Client: A histidine projects from one of the target's helices, beside a glycine-bearing loop. The target is the HicB-like antitoxin of toxin-antitoxin system domain-containing protein, and the design is a 78-residue minibinder.

Target sequence: MRYAVVIEKAEGNYSAYVPDLPGCVATGETVAAVEAEIREAIRFHIDGLKDDGLPAPAPTSLAVSIET

Starting binder: SLEARFDEIFRMVDELPISEFKIRLIKRILFQAKKDKDPETVAKVLQVAIDQVEAAGVDADELLKKIRELKEAYEKLQ

Consultant: That is His45. The binder's second helix lies across this region, while the following loop and third helix reach the target's strands and loops. Structures and outcomes here are computed, not measured, with each effect drawn from a comparison of predicted interfaces.

Client: Call the best design so far the template. The first trial is Arg24→Lys in the binder's second helix, where arginine grazes the target's Phe44, Gly48 and Asp52. What happens?

Consultant: It ranks better and becomes the template. Lysine brushes only Phe44, while the binder's Glu40 and Gln52 lose their respective contacts with the target's Glu11 backbone and Pro22. These changes don't explain the gain.

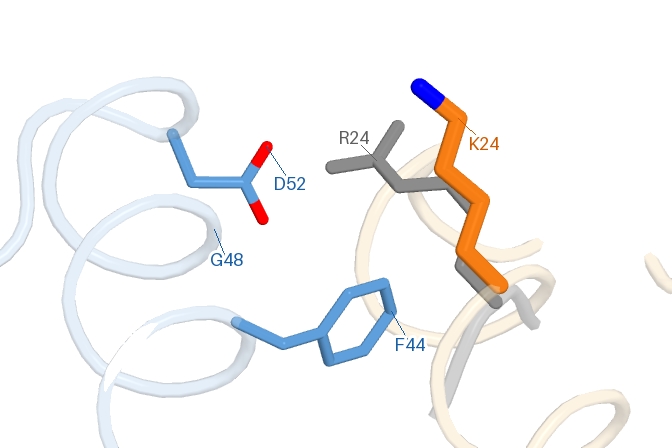
Arg24→Lys, with the old side chain gray, the new one orange, and target Phe44, Gly48 and Asp52 blue. In every panel, a dashed line is a polar contact in that particular model; only those that persist from model to model count as bonds in the text.

Client: And Lys24→Val, replacing that light touch on Phe44?

Consultant: This ranks worse, so lysine stays. Valine does pack against Phe44, but its branched side chain is less suited to a helix, which may outweigh the contact.

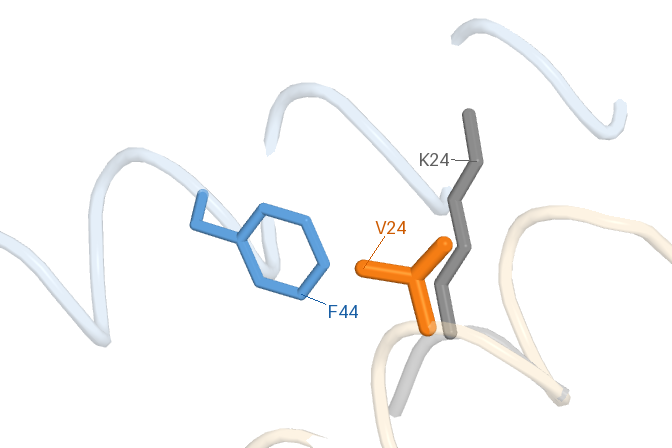
Lys24→Val beside target Phe44.

Client: Next come Ser19→Asp and Phe21→Leu together. The loop serine hydrogen-bonds to the target's Asp52, and the second-helix phenylalanine rests on its His45, Gly48 and Leu49.

Consultant: The pair is predicted to bind far worse, and the binder has no reliable placement. Asp19 might repel Asp52, and leucine might cover less surface, but their effects can't be separated.

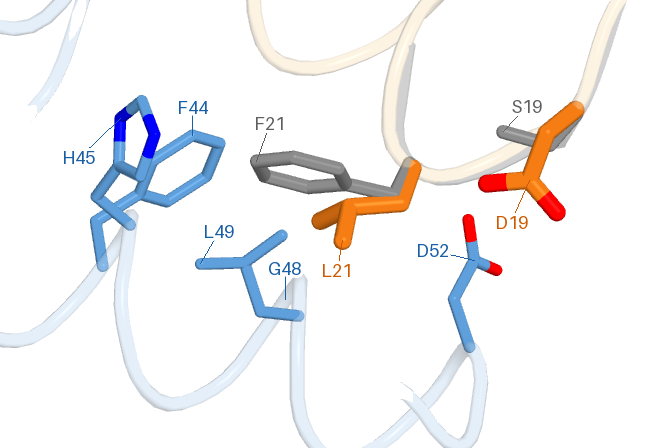
Phe21→Leu and Ser19→Asp laid onto the template's pose, near target His45, Gly48, Leu49 and Asp52.

Client: What about Phe21→Arg alone, putting a charge where the ring meets His45, Gly48 and Leu49?

Consultant: It ranks about the same, and the template keeps phenylalanine. Arginine lies along Gly48, Leu49 and Asp52 and forms a salt bridge with that aspartate, which plausibly offsets losing His45.

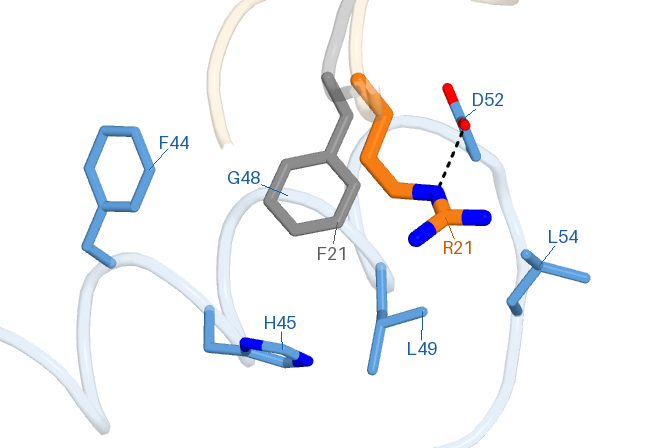
Phe21→Arg with target His45, Gly48, Leu49 and Asp52.

Client: One helical turn along, the binder's Leu25 also leans on His45. How does Leu25→Ala fare?

Consultant: It ranks far worse. Alanine only skims the target's Phe44, and its methyl group probably leaves a gap where leucine meets the histidine.

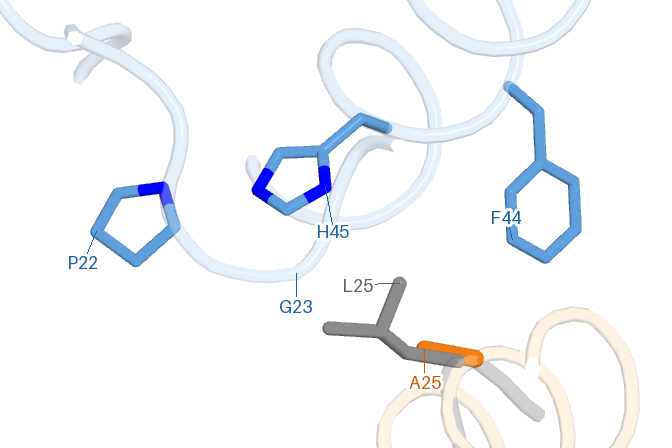
Leu25→Ala among target Pro22, Gly23, Phe44 and His45.

Client: Phe21→Tyr adds a hydroxyl to the ring lying over His45, Gly48 and Leu49. What does that do?

Consultant: Predicted binding is far worse. Tyrosine packs against Gly48, Leu49 and Asp52, but meets His45 through a hydrogen bond instead of packing. The hydroxyl may shift the ring, or shed water at a cost the bond doesn't repay.

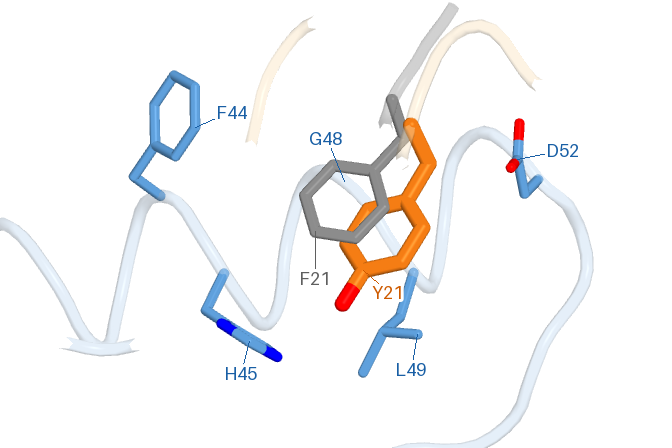
Phe21→Tyr with target His45, Gly48, Leu49 and Asp52.

Client: And Leu25→Glu, exchanging the hydrocarbon against His45 for an acid?

Consultant: That variant ranks far worse. Glutamate hydrogen-bonds to His45, but partly burying a charge is likely a poor trade for nonpolar packing.

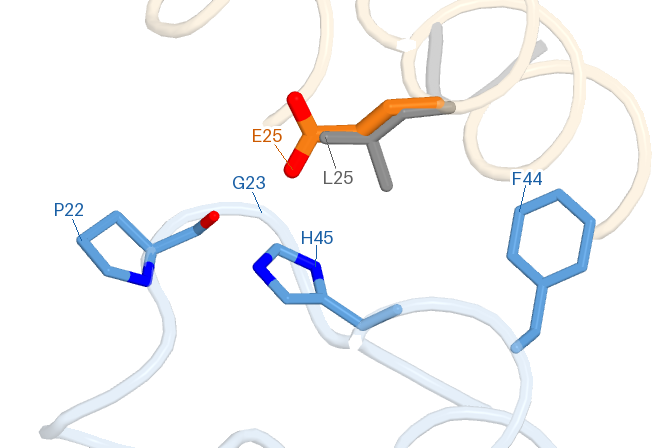
Leu25→Glu near target Gly23, Phe44 and His45.

Client: Another trial pairs Gln32→Arg with Thr41→Val. The second-helix glutamine lightly touches the target's Val25, Ala26, Thr27 and Glu37. The third-helix threonine sits against its Asn13 and Thr27, hydrogen-bonding to Asn13.

Consultant: Together they rank far worse. Arg32 packs against Val25 and Ala26, bonds to the Val25 backbone and forms a salt bridge with Glu37. However, the binder's Arg28 loses its own bond to that backbone and its contact with target Ala41, while Val41, lacking a hydroxyl, makes only glancing contacts. Competition between the arginines or the lost Asn13 bond could be responsible.

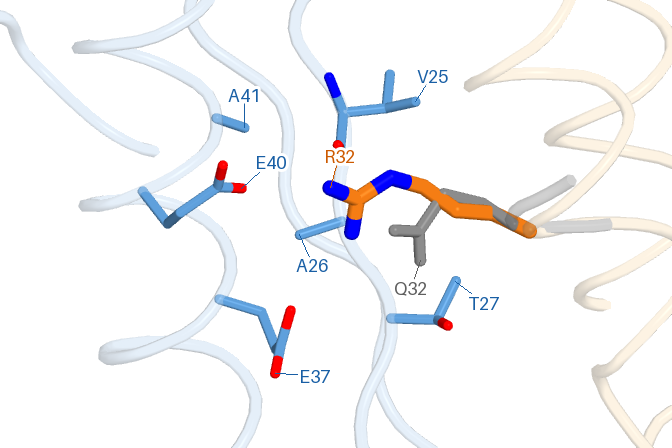
Gln32→Arg with target Val25, Ala26, Thr27 and Glu37.

Client: Leu25→Gln puts a neutral amide in place of the leucine against His45. How does it compare?

Consultant: It is predicted to bind far worse than the template. Glutamine hydrogen-bonds to His45 as glutamate does, so charge alone seems not to be the problem. Taken with alanine, this suggests the position needs nonpolar bulk.

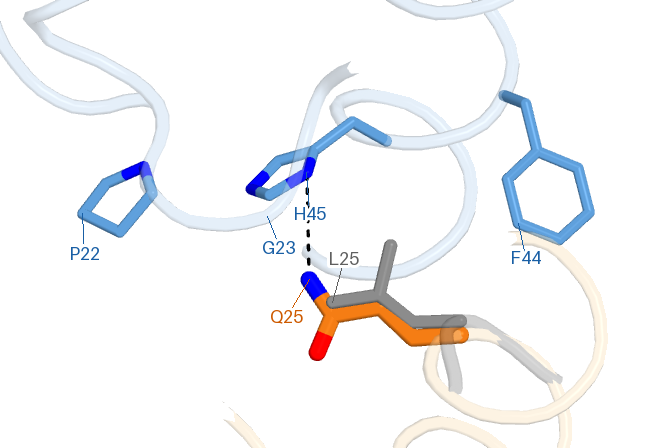
Leu25→Gln near target Gly23, Phe44 and His45.

Client: In the binder's third helix, Lys44 forms a salt bridge with Glu8 on a target strand. What of Lys44→Arg?

Consultant: It ranks far worse, with no dependable pose to read contacts from. The charge is unchanged, so arginine's longer reach or broader tip may fit badly, though that is conjecture.

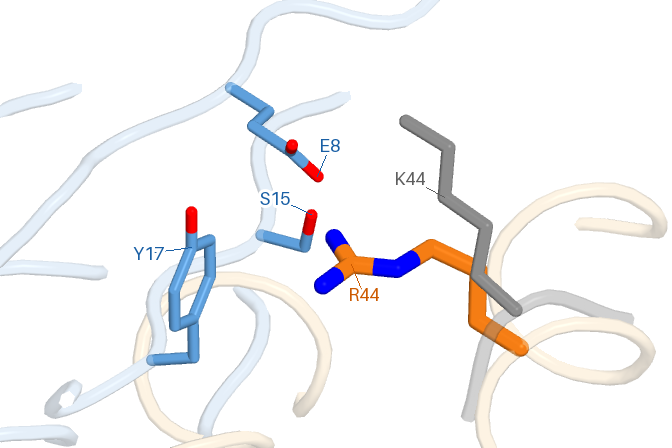
Lys44→Arg laid onto the template's pose, beside target Glu8, Ser15 and Tyr17.

Client: Ile29, in the binder's second helix, nestles against the target's Gly23 and Val25. What follows from Ile29→Phe?

Consultant: The design ranks far worse, and its position on the target becomes uncertain. The ring may be too large to sit so near the target's backbone.

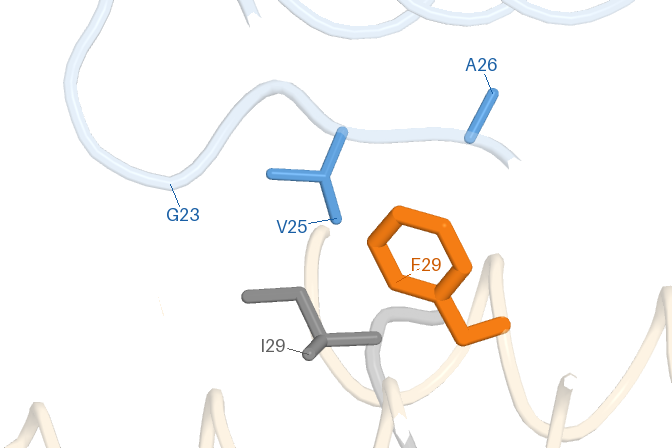
Ile29→Phe with target Gly23, Val25 and Ala26.

Client: Now Glu15→Lys with Arg28→Asn. The first-helix glutamate has no steady target contact, while the second-helix arginine bonds to the target's Val25 backbone and lies against its Ala41 and Phe44.

Consultant: This pair is predicted to bind far worse. Lys15 makes no lasting contact either, and Asn28 scarcely reaches Val25. The binder's Gln32 gains packing with target Ala26, and its Lys35 gains hydrogen bonds to target Thr27. Losing arginine's reach is the likelier cause, although neither substitution appears alone.

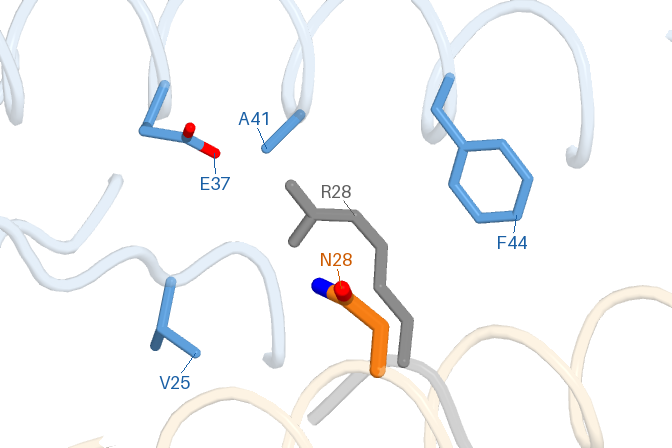
Arg28→Asn with target Val25, Glu37, Ala41 and Phe44.

Client: What about Leu25→Phe with Asp36→Glu? The leucine meets His45, and the loop aspartate hydrogen-bonds to the target's Asn13 and Thr27.

Consultant: They rank far worse, and no trustworthy arrangement emerges. The ring could crowd His45, or the longer acid could overshoot its partners; the trial can't distinguish these.

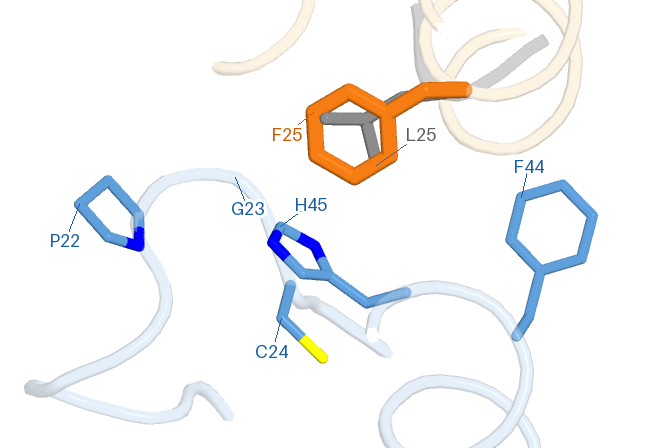
Leu25→Phe among target Pro22, Gly23, Phe44 and His45.

Client: Then Phe21→Asn comes with Asp38→Glu. The ring covers His45, Gly48 and Leu49, while this loop aspartate touches the target's Gly12 and bonds to its backbone.

Consultant: The combination ranks better, and both substitutions join Lys24 in the template. Asn21 contacts the target's Gly48 and Asp52, hydrogen-bonding to the latter. Glu38 trades Gly12 for packing against Asn13, and the binder's Asp36 gains packing with Thr27. This trial alone can't assign the credit.

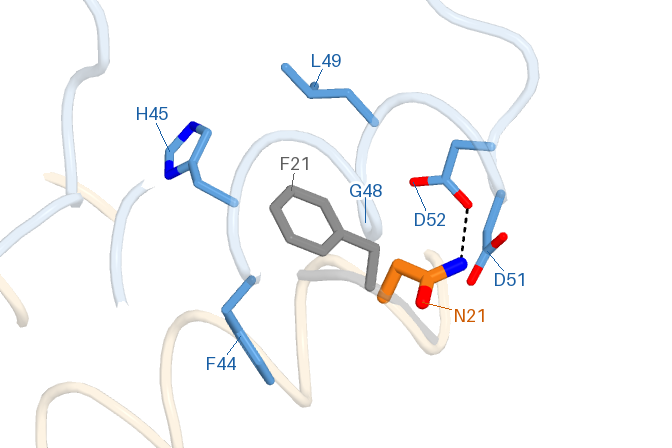
Phe21→Asn with target His45, Gly48, Leu49 and Asp52.

Client: Ile29→Leu keeps the size of the side chain against Gly23 and Val25 but moves its branch. What is the result?

Consultant: It ranks far worse, so isoleucine stays. Leucine only brushes those two residues. Alongside the phenylalanine result, this suggests that shape matters here as well as nonpolar character.

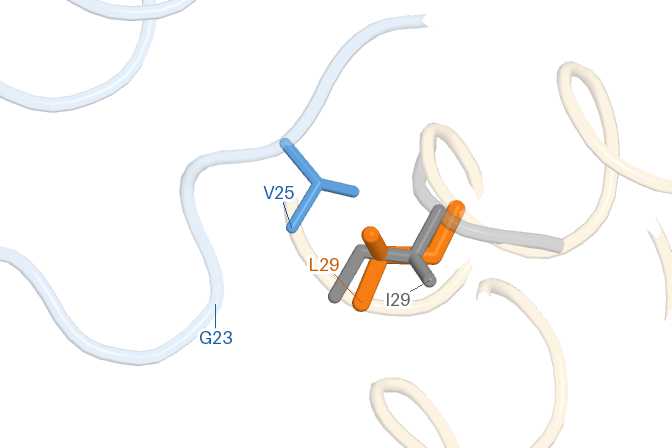
Ile29→Leu beside target Gly23 and Val25.

Client: And Asn21→Phe, returning the ring where asparagine touches Gly48 and bonds to Asp52?

Consultant: It is predicted to bind better and is carried forward. Phe21 spans the target's His45, Gly48, Leu49 and Asp52, bonding to Asp52 through its own backbone, and the binder's Leu25 gains contact with target Gly23. Broader packing probably explains the gain. This design differs from the earlier Lys24 template only by Asp38→Glu and outranks it, so Glu38 appears to account for the paired trial's improvement.

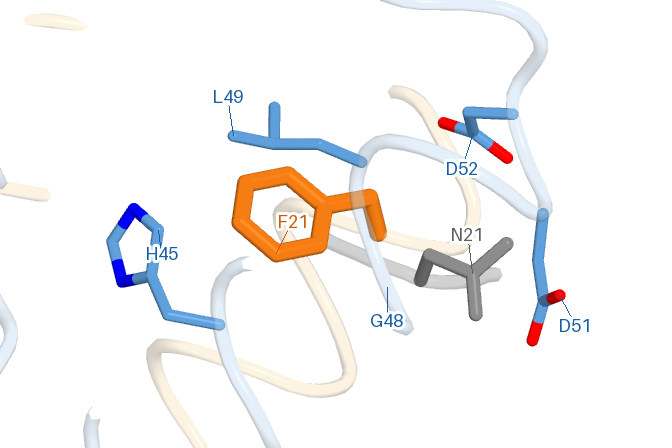
Asn21→Phe with target His45, Gly48, Leu49 and Asp52.

Client: Which design is best overall?

Consultant: That one, which carries Arg24→Lys and Asp38→Glu. It ranks far better than the start, and its interface is predicted with confidence.

Final binder: SLEARFDEIFRMVDELPISEFKIKLIKRILFQAKKDKEPETVAKVLQVAIDQVEAAGVDADELLKKIRELKEAYEKLQ

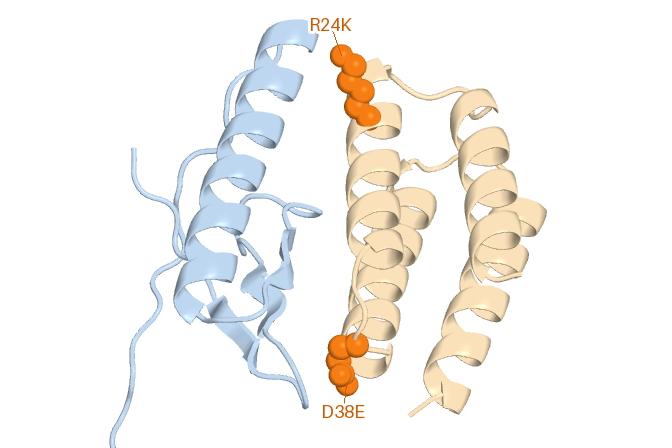
The final complex, with the target pale blue, the binder pale orange, and side chains that differ from the start as orange spheres.

Client: So what does this target want from a binder?

Consultant: The predictions favor a closely fitted nonpolar face on the binder's second helix: Phe21 over the target's His45, Gly48 and Leu49, Leu25 against His45 and Gly23, and Ile29 against Gly23 and Val25. Arginine is a comparable option at binder position 21, and lysine is preferred at 24.

Around that face, they favor keeping the binder's Arg28 bonded to the target's Val25 backbone, its Asp36 and Thr41 engaging Asn13 and Thr27, its Glu38 against Asn13, and its Lys44 paired with Glu8. The evidence for positions 28, 36 and 41 is less direct, since they change only in paired substitutions.

They disfavor small or polar residues at binder position 25, tyrosine at 21, leucine or phenylalanine at 29, and arginine at 44. Seemingly conservative substitutions can be very costly here, and every variant that trades packing against His45 for a hydrogen bond to it ranks far worse.